The target was a DUF4442 domain-containing protein from Oligoflexus.

Target sequence: MALKLQGLMTRIRGWNDGSRNVAREGWDHLSRVPRGKQIFSYLIGRYAPYTGTIGAVVEELREGHSEVSLQDNPKIRNHLQSIHAVALANLAELTGNIALSYSMPPDARFIVSKMEIEYLKKARGKVTGICDCPIPTSNERKTWLVPVDIFNEAGEIVCTAVLHSLVGPKK

Starting minibinder sequence: SEEEVRLNHLLNVLAILYNDVMEAVRRGDLGKARFLIMLHENVLRSASKVDADDPEVKQARKDFEEMVRLAQ

Modelled complex:
């Protein structure tokens, strides 16, 4: 099993050599597969386990834009039966990070240095994070403000966030 | 080529899913195993449309049959 995965990665060179935007290629290839959104979202949690703990699904992803849904479930609820604030923060971070990852040049990377969050309404049921993010055109070292709004099924904003994302060259 | 890059990506996904199915089976989490097998089947069909005769696609078909048997 480890040999199969390792051998396959060696033969499928170029996938991880840093010359490609992995998030963009992953989404673009998988979006043409039945249930590709679920597959892509599963893979995010495989590579970022904490991110995957909420079970979110990337619904839309394109340059400068993402939409990520989160189904209300017992694992992410607080004692008042609403979606936990930390689960909403996880959703906001995923929504912003995946939009920026998709949109930035393949020779760029980033780290979130600060996240500002406001909780506006109790969140119950399915919620959706939406990001319209800036599009870095180079790997110039710069902090970008990446806004995320989280909506309930009625279309009301339950949470807003701004990610401070320090973009720079890949190491 | 574009088709080669796409096939390589799908094969990577198949390998990851196989590994995770086998882990779920080992832990006795057959619900998760069956979910991941369904995802594997979808990726396998797409990979087969690119190149059904590729040795790794053929192996992934064998892997699918094994996973289905183990998750019964």
């Amino acid at each position: 099993m480890a040999l199969k995965l390792q051998g396959l990665m060696t033969r499928i060179r170029g996938w991880n050599d840093g010359s490609r935007n992995v998030a963009r290629e992953g989404w673009d290839h998988l979006s043409r597969v039945p249930r590709g959104k679920q597959i892509f979202s599963y893979l995010i949690g495989r590579y970022a386990p904490y991110t995957g703990t909420i079970g979110a699904v990337v619904e839309e992803l394109r340059e400068g834009h993402s939409e990520v849904s989160l189904q209300d479930n017992p694992k992410i609820r607080n004692h008042l039966q609403s979606i936990h604030a930390v689960a909403l923060a996880n959703l906001a971070e995923l929504t912003g990070n995946i939009a920026l990852s998709y949109s930035m040049p393949p020779d760029a990377r980033f780290i979130v240095s600060k996240m500002e969050i406001e909780y506006l309404k109790k969140a119950r049921g399915k919620v959706t994070g939406i990001c319209d993010c800036p599009i870095p055109t180079s790997n110039e070292r710069k902090t970008w403000l990446v806004p995320v709004d989280i909506f309930n099924e009625a279309g009301e904003i339950v949470c807003t966030a701004v990610l401070h994302s320090l973009v720079g060259p890949k190491k | 080529s574009e088709e080669e890059v796409r096939l390589n990506h799908l094969l990577n996904v198949l390998a990851i899913l196989y590994n995770d199915v086998m882990e779920a089976v080992r832990r006795g989490d057959l619900g998760k195993a069956r979910f991941l097998i369904m995802l594997h089947e979808n990726v396998l069909r797409s990979a087969s449309k690119v190149d059904a005769d590729d040795p790794e696609v053929k192996q992934a078909r064998k892997d699918f049959e094994e996973m289905v048997r183990l998750a019964q």

All structures and binding effects described here were predicted by computation rather than measured.

## Mutant 1: E4P

E4P replaced a glutamate in the binder's first helix that had no steady target contact. With this mutation, binding was predicted to weaken. Proline made no steady contact either, and although packing grew elsewhere, binder R6 lost its hydrogen bond to the backbone of target H29. Proline may have disturbed the start of the helix.

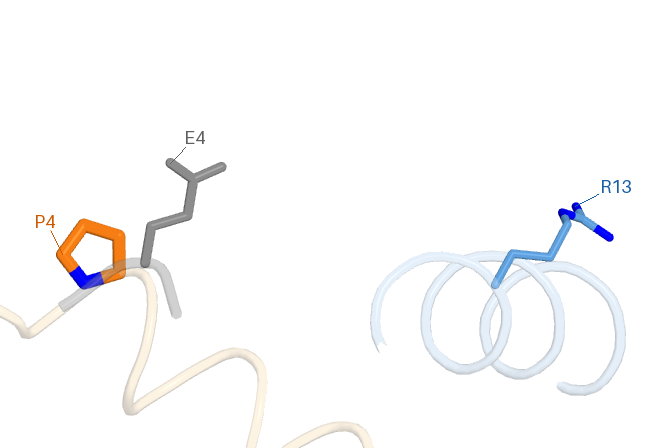
E4P near target R13, with the old side chain gray, the new one orange and the target blue. Throughout, dashed lines are the polar contacts of just the one model drawn; a bond that most other predictions lack is treated as absent in the text.

## Mutant 2: K32V

K32V changed a second-helix lysine that only grazed target Y42. Binding was expected to fall below that of the best design so far, still the starting sequence. Valine had no steady contact, and binder N12 lost its packing against target W15. Valine's lower helix propensity may have contributed.

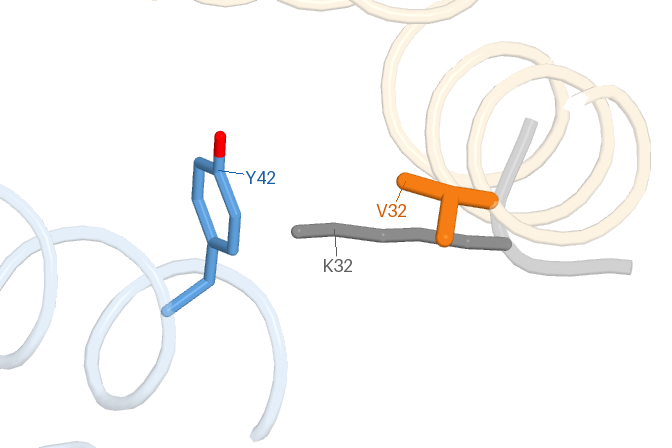
K32V beside target Y42.

## Mutant 3: I16L

I16L altered a first-helix residue resting against target L43 and R46. The predicted effect was reduced target engagement. Leucine kept both contacts and added target L8, while binder N12 exchanged target W15 for R11. These contacts did not readily explain the decline.

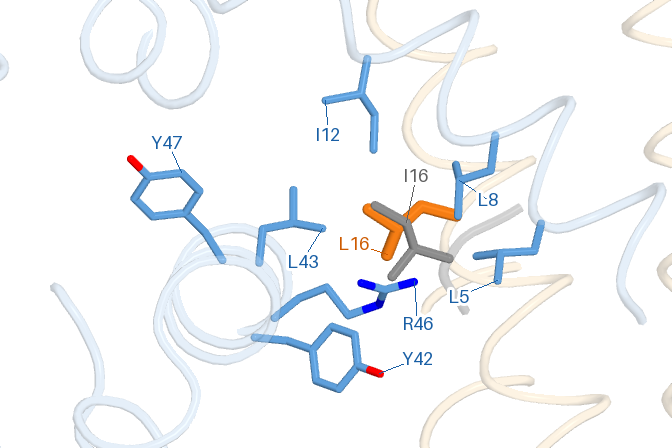
I16L among target L8, L43, R46 and their neighbors.

## Mutant 4: L39I

L39I reshaped a second-helix side chain lying against target R35 and I39. The mutant was dropped, with far worse predicted binding. No reliable bound arrangement emerged, so its contacts could not be read. Branching next to the backbone may have fitted poorly here.

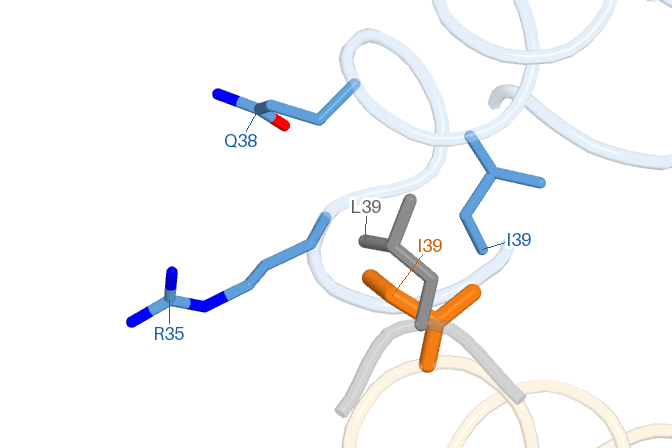
L39I with target R35, Q38 and I39.

## Mutant 5: H9A

H9A removed a first-helix ring that touched target W15 and H29. In silico, binding looked about the same, and the mutation was not retained. Alanine still touched both residues, suggesting that the ring was dispensable in this background.

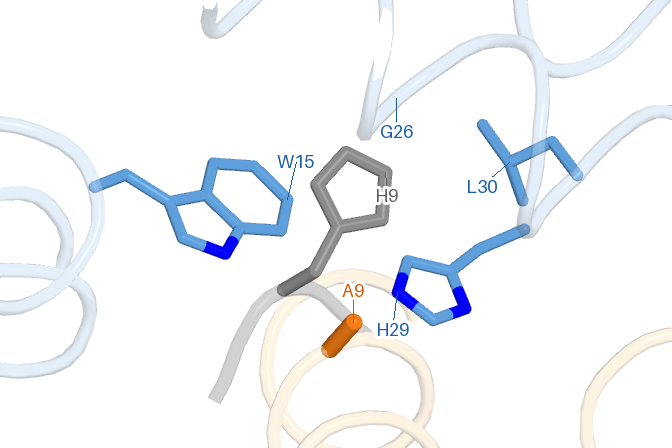
H9A with target W15, G26, H29 and L30.

## Mutant 6: N42F

N42F replaced a second-helix asparagine that sat against target P34. With phenylalanine there, binding was predicted to weaken greatly. The binder adopted a different pose, with the ring against target L43, R46 and Y47. The large hydrophobic group probably suited the original site poorly.

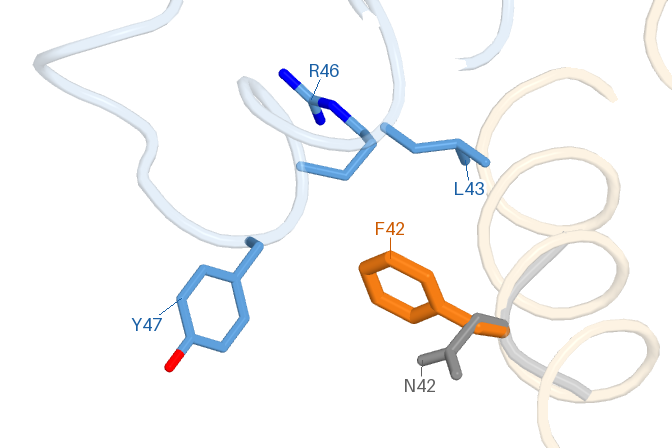
N42F near target L43, R46 and Y47, with the old binder overlaid on the new pose.

## Mutant 7: V43I

V43I enlarged a second-helix residue in contact with target I39. Binding was expected to drop far below that of the best design so far. Isoleucine kept that contact and reached target V33, while binder N12 gained a hydrogen bond to target R11. The added contacts left the loss unexplained.

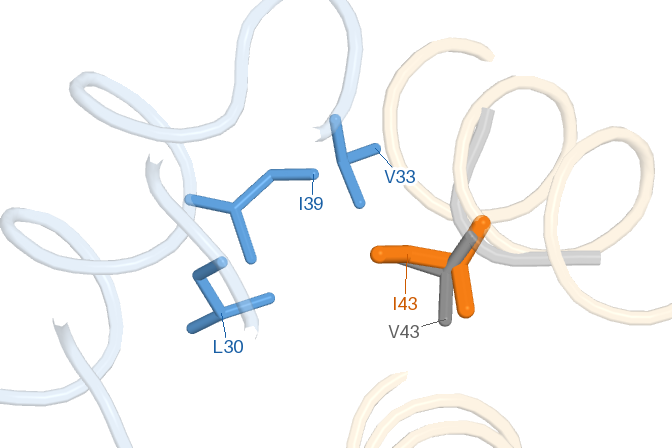
V43I with target L30, V33 and I39.

## Mutant 8: L17Y

L17Y replaced a first-helix leucine that leaned on target Y42. Modelled target engagement was reduced. Tyrosine touched target I39, Y42 and L43 and hydrogen-bonded to the backbone of that I39. Accommodating a bulky ring and its polar hydroxyl may have cost more than these contacts returned.

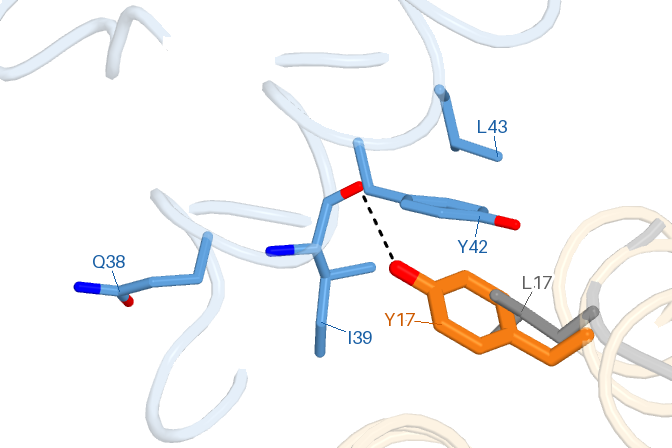
L17Y with target Q38, I39, Y42 and L43.

## Mutant 9: H9Q

H9Q changed the first-helix histidine that contacted target W15 and H29. This mutant was discarded, being predicted to bind far worse. Glutamine kept the contact with target H29 and hydrogen-bonded to E25, but lost W15. Because alanine had preserved the W15 contact and was tolerated, that packing may have mattered more than a new polar bond.

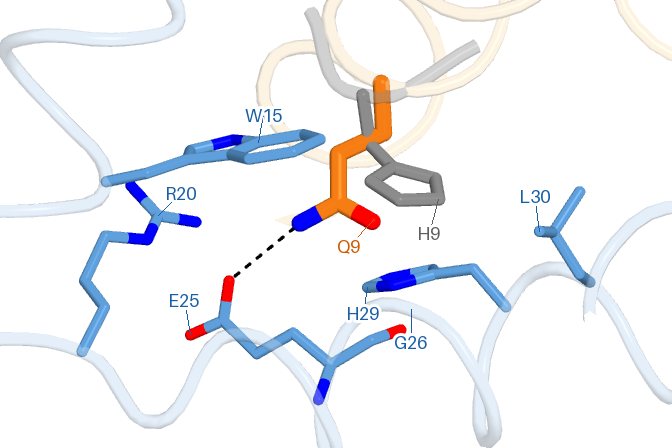
H9Q among target W15, E25, H29 and their neighbors.

## Mutant 10: N12Q

N12Q lengthened a first-helix amide lying against target I12 and W15. Computation suggested little change in binding, and the starting design stayed in place. Glutamine touched only target I12, implying that contact with W15 from this position was not essential.

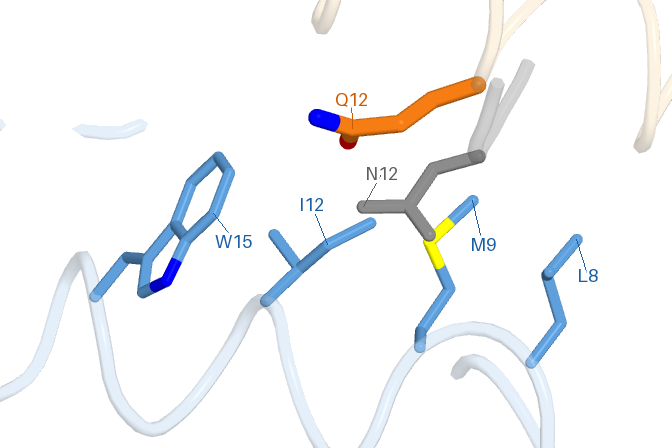
N12Q with target L8, M9, I12 and W15.

## Mutant 11: L36Y

L36Y replaced a second-helix leucine that met target Y42. When it was applied, predicted binding weakened sharply. The binder could not be placed on the target with confidence. One possibility was that a second aromatic ring had too little room there.

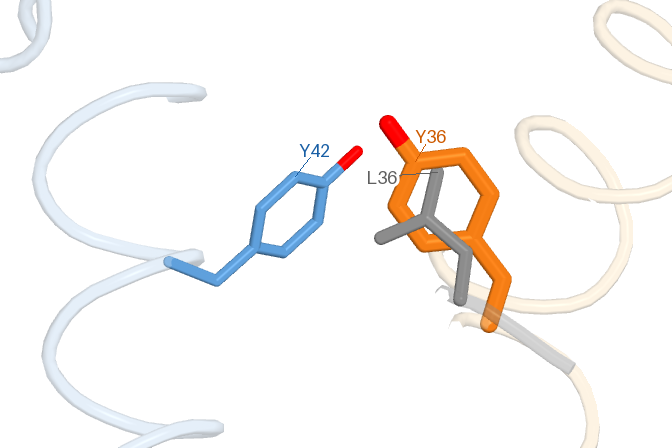
L36Y beside target Y42.

## Mutant 12: L39A

L39A shortened the second-helix leucine that lay against target R35 and I39. Binding was expected to increase, and this became the best design so far. Alanine retained only target I39, but binder F35 now packed against target Q38 and Y42. Binder D20 and V43 each lost a packing contact. Taken with L39I, the result suggested that a small residue here let the helix settle and engage F35.

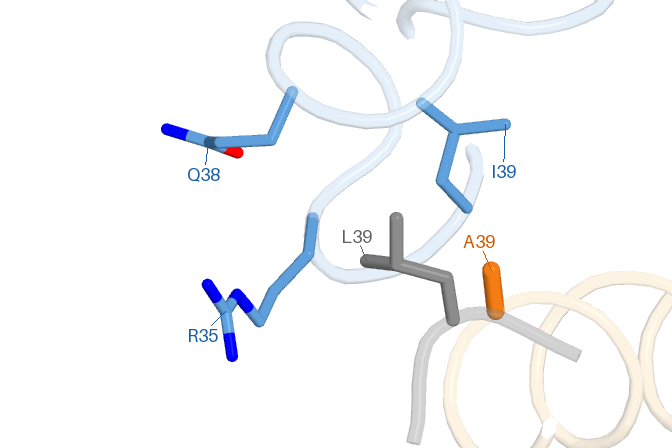
L39A with target R35, Q38 and I39.

## Mutant 13: F35A

In the L39A background, F35A removed the second-helix ring that touched target Q38 and Y42. The computed effect was weaker engagement than in the best design so far. Alanine made no steady contact, and binder M38 lost its packing against target R35. This supported the inference that the ring supplied useful packing.

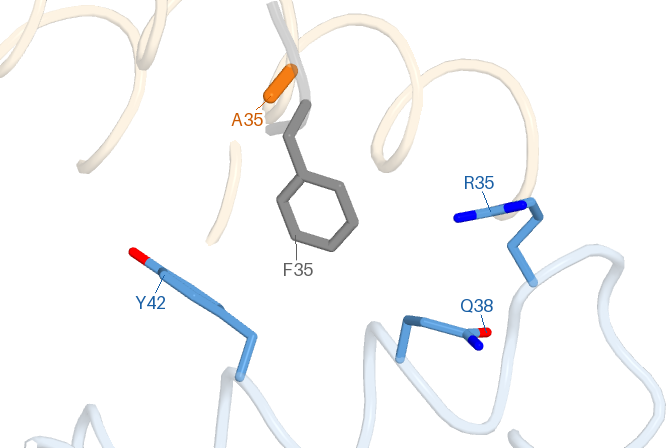
F35A with target R35, Q38 and Y42.

## Mutant 14: N42H

N42H replaced the second-helix asparagine that, in the L39A background, both touched target P34 and hydrogen-bonded to its backbone. The mutant was set aside for worse predicted binding. Histidine touched target P34 and R35 but lacked the hydrogen bond. As with N42F, a ring seemed a poor substitute for the compact amide.

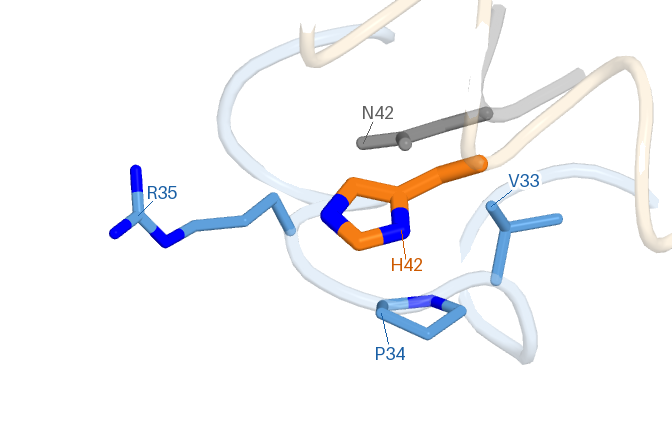
N42H with target V33, P34 and R35.

## Mutant 15: R6Y

R6Y changed a first-helix arginine that touched target H29 and hydrogen-bonded to its backbone. In silico, binding looked stronger, and R6Y was carried forward with L39A. Tyrosine gave up that bond but packed against target H29 and R32. Binder H9 gained a hydrogen bond to target H29 and contact with L30, while binder N12 bonded to target R11. In the starting design, the arginine had sat near target R32, so relief of charge repulsion may also have helped.

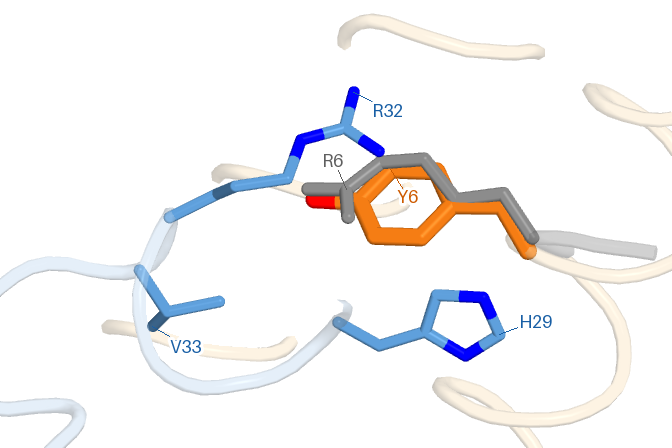
R6Y with target H29, R32 and V33.

## Mutant 16: N19D

In the R6Y/L39A background, N19D altered a first-helix asparagine that only brushed target M1, L5 and R46. With this mutation, binding was predicted to strengthen, and it was retained. Aspartate made no steady contact. Elsewhere, binder V5 and N8 gained packing against target R20 and R11, respectively, while binder I16 and Y18 lost target L8 and K4. No direct contact explained the gain, although a negative charge may have complemented this arginine-rich surface.

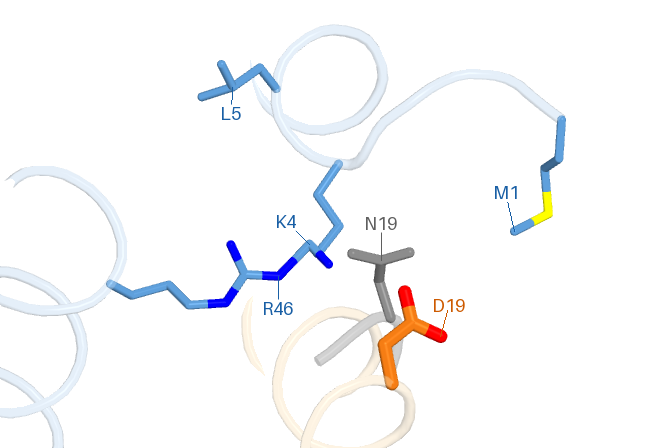
N19D with target M1, K4, L5 and R46.

## The resulting design and its interface

The best design overall was R6Y/N19D/L39A: SEEEVYLNHLLNVLAILYDDVMEAVRRGDLGKARFLIMAHENVLRSASKVDADDPEVKQARKDFEEMVRLAQ

It was predicted to bind far better than the starting design, with a confidently modelled interface.

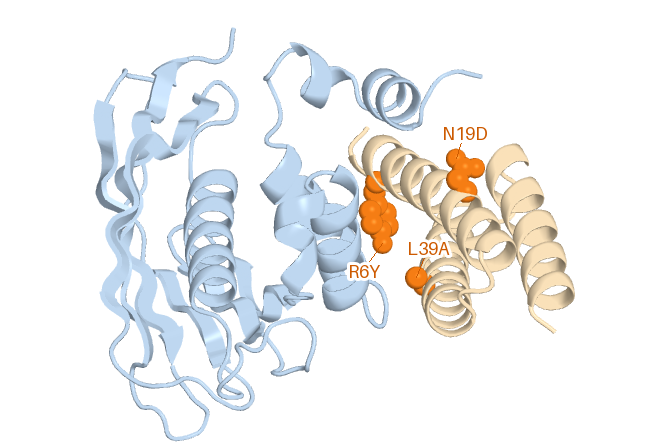
The final complex, with the target pale blue, the binder pale orange and the R6Y/N19D/L39A side chains as orange spheres.

On the binder's first helix, the predictions favored tyrosine over arginine at position 6, beside target H29. Position 9 accepted histidine or alanine, both of which reached target W15. Binder V13, I16 and L17 formed an aliphatic strip against target L30, Y42, L43, R46 and Y47. Binder D20, never mutated, supplied a hydrogen bond to target Y42 and a salt bridge to R46, and aspartate was also favored at binder position 19.

On the second helix, the predictions favored phenylalanine at 35 and leucine at 36 against target Y42, a small alanine at 39 against target I39, and asparagine at 42 to bond with the backbone of target P34.

They disfavored rings at binder positions 17, 36 and 42, isoleucine at 39 or 43, leucine at 16, glutamine at 9, valine at 32 and proline at 4. Extra contacts alone were a poor guide, and predicted binding appeared to depend more on side chains of suitable size, shape and charge.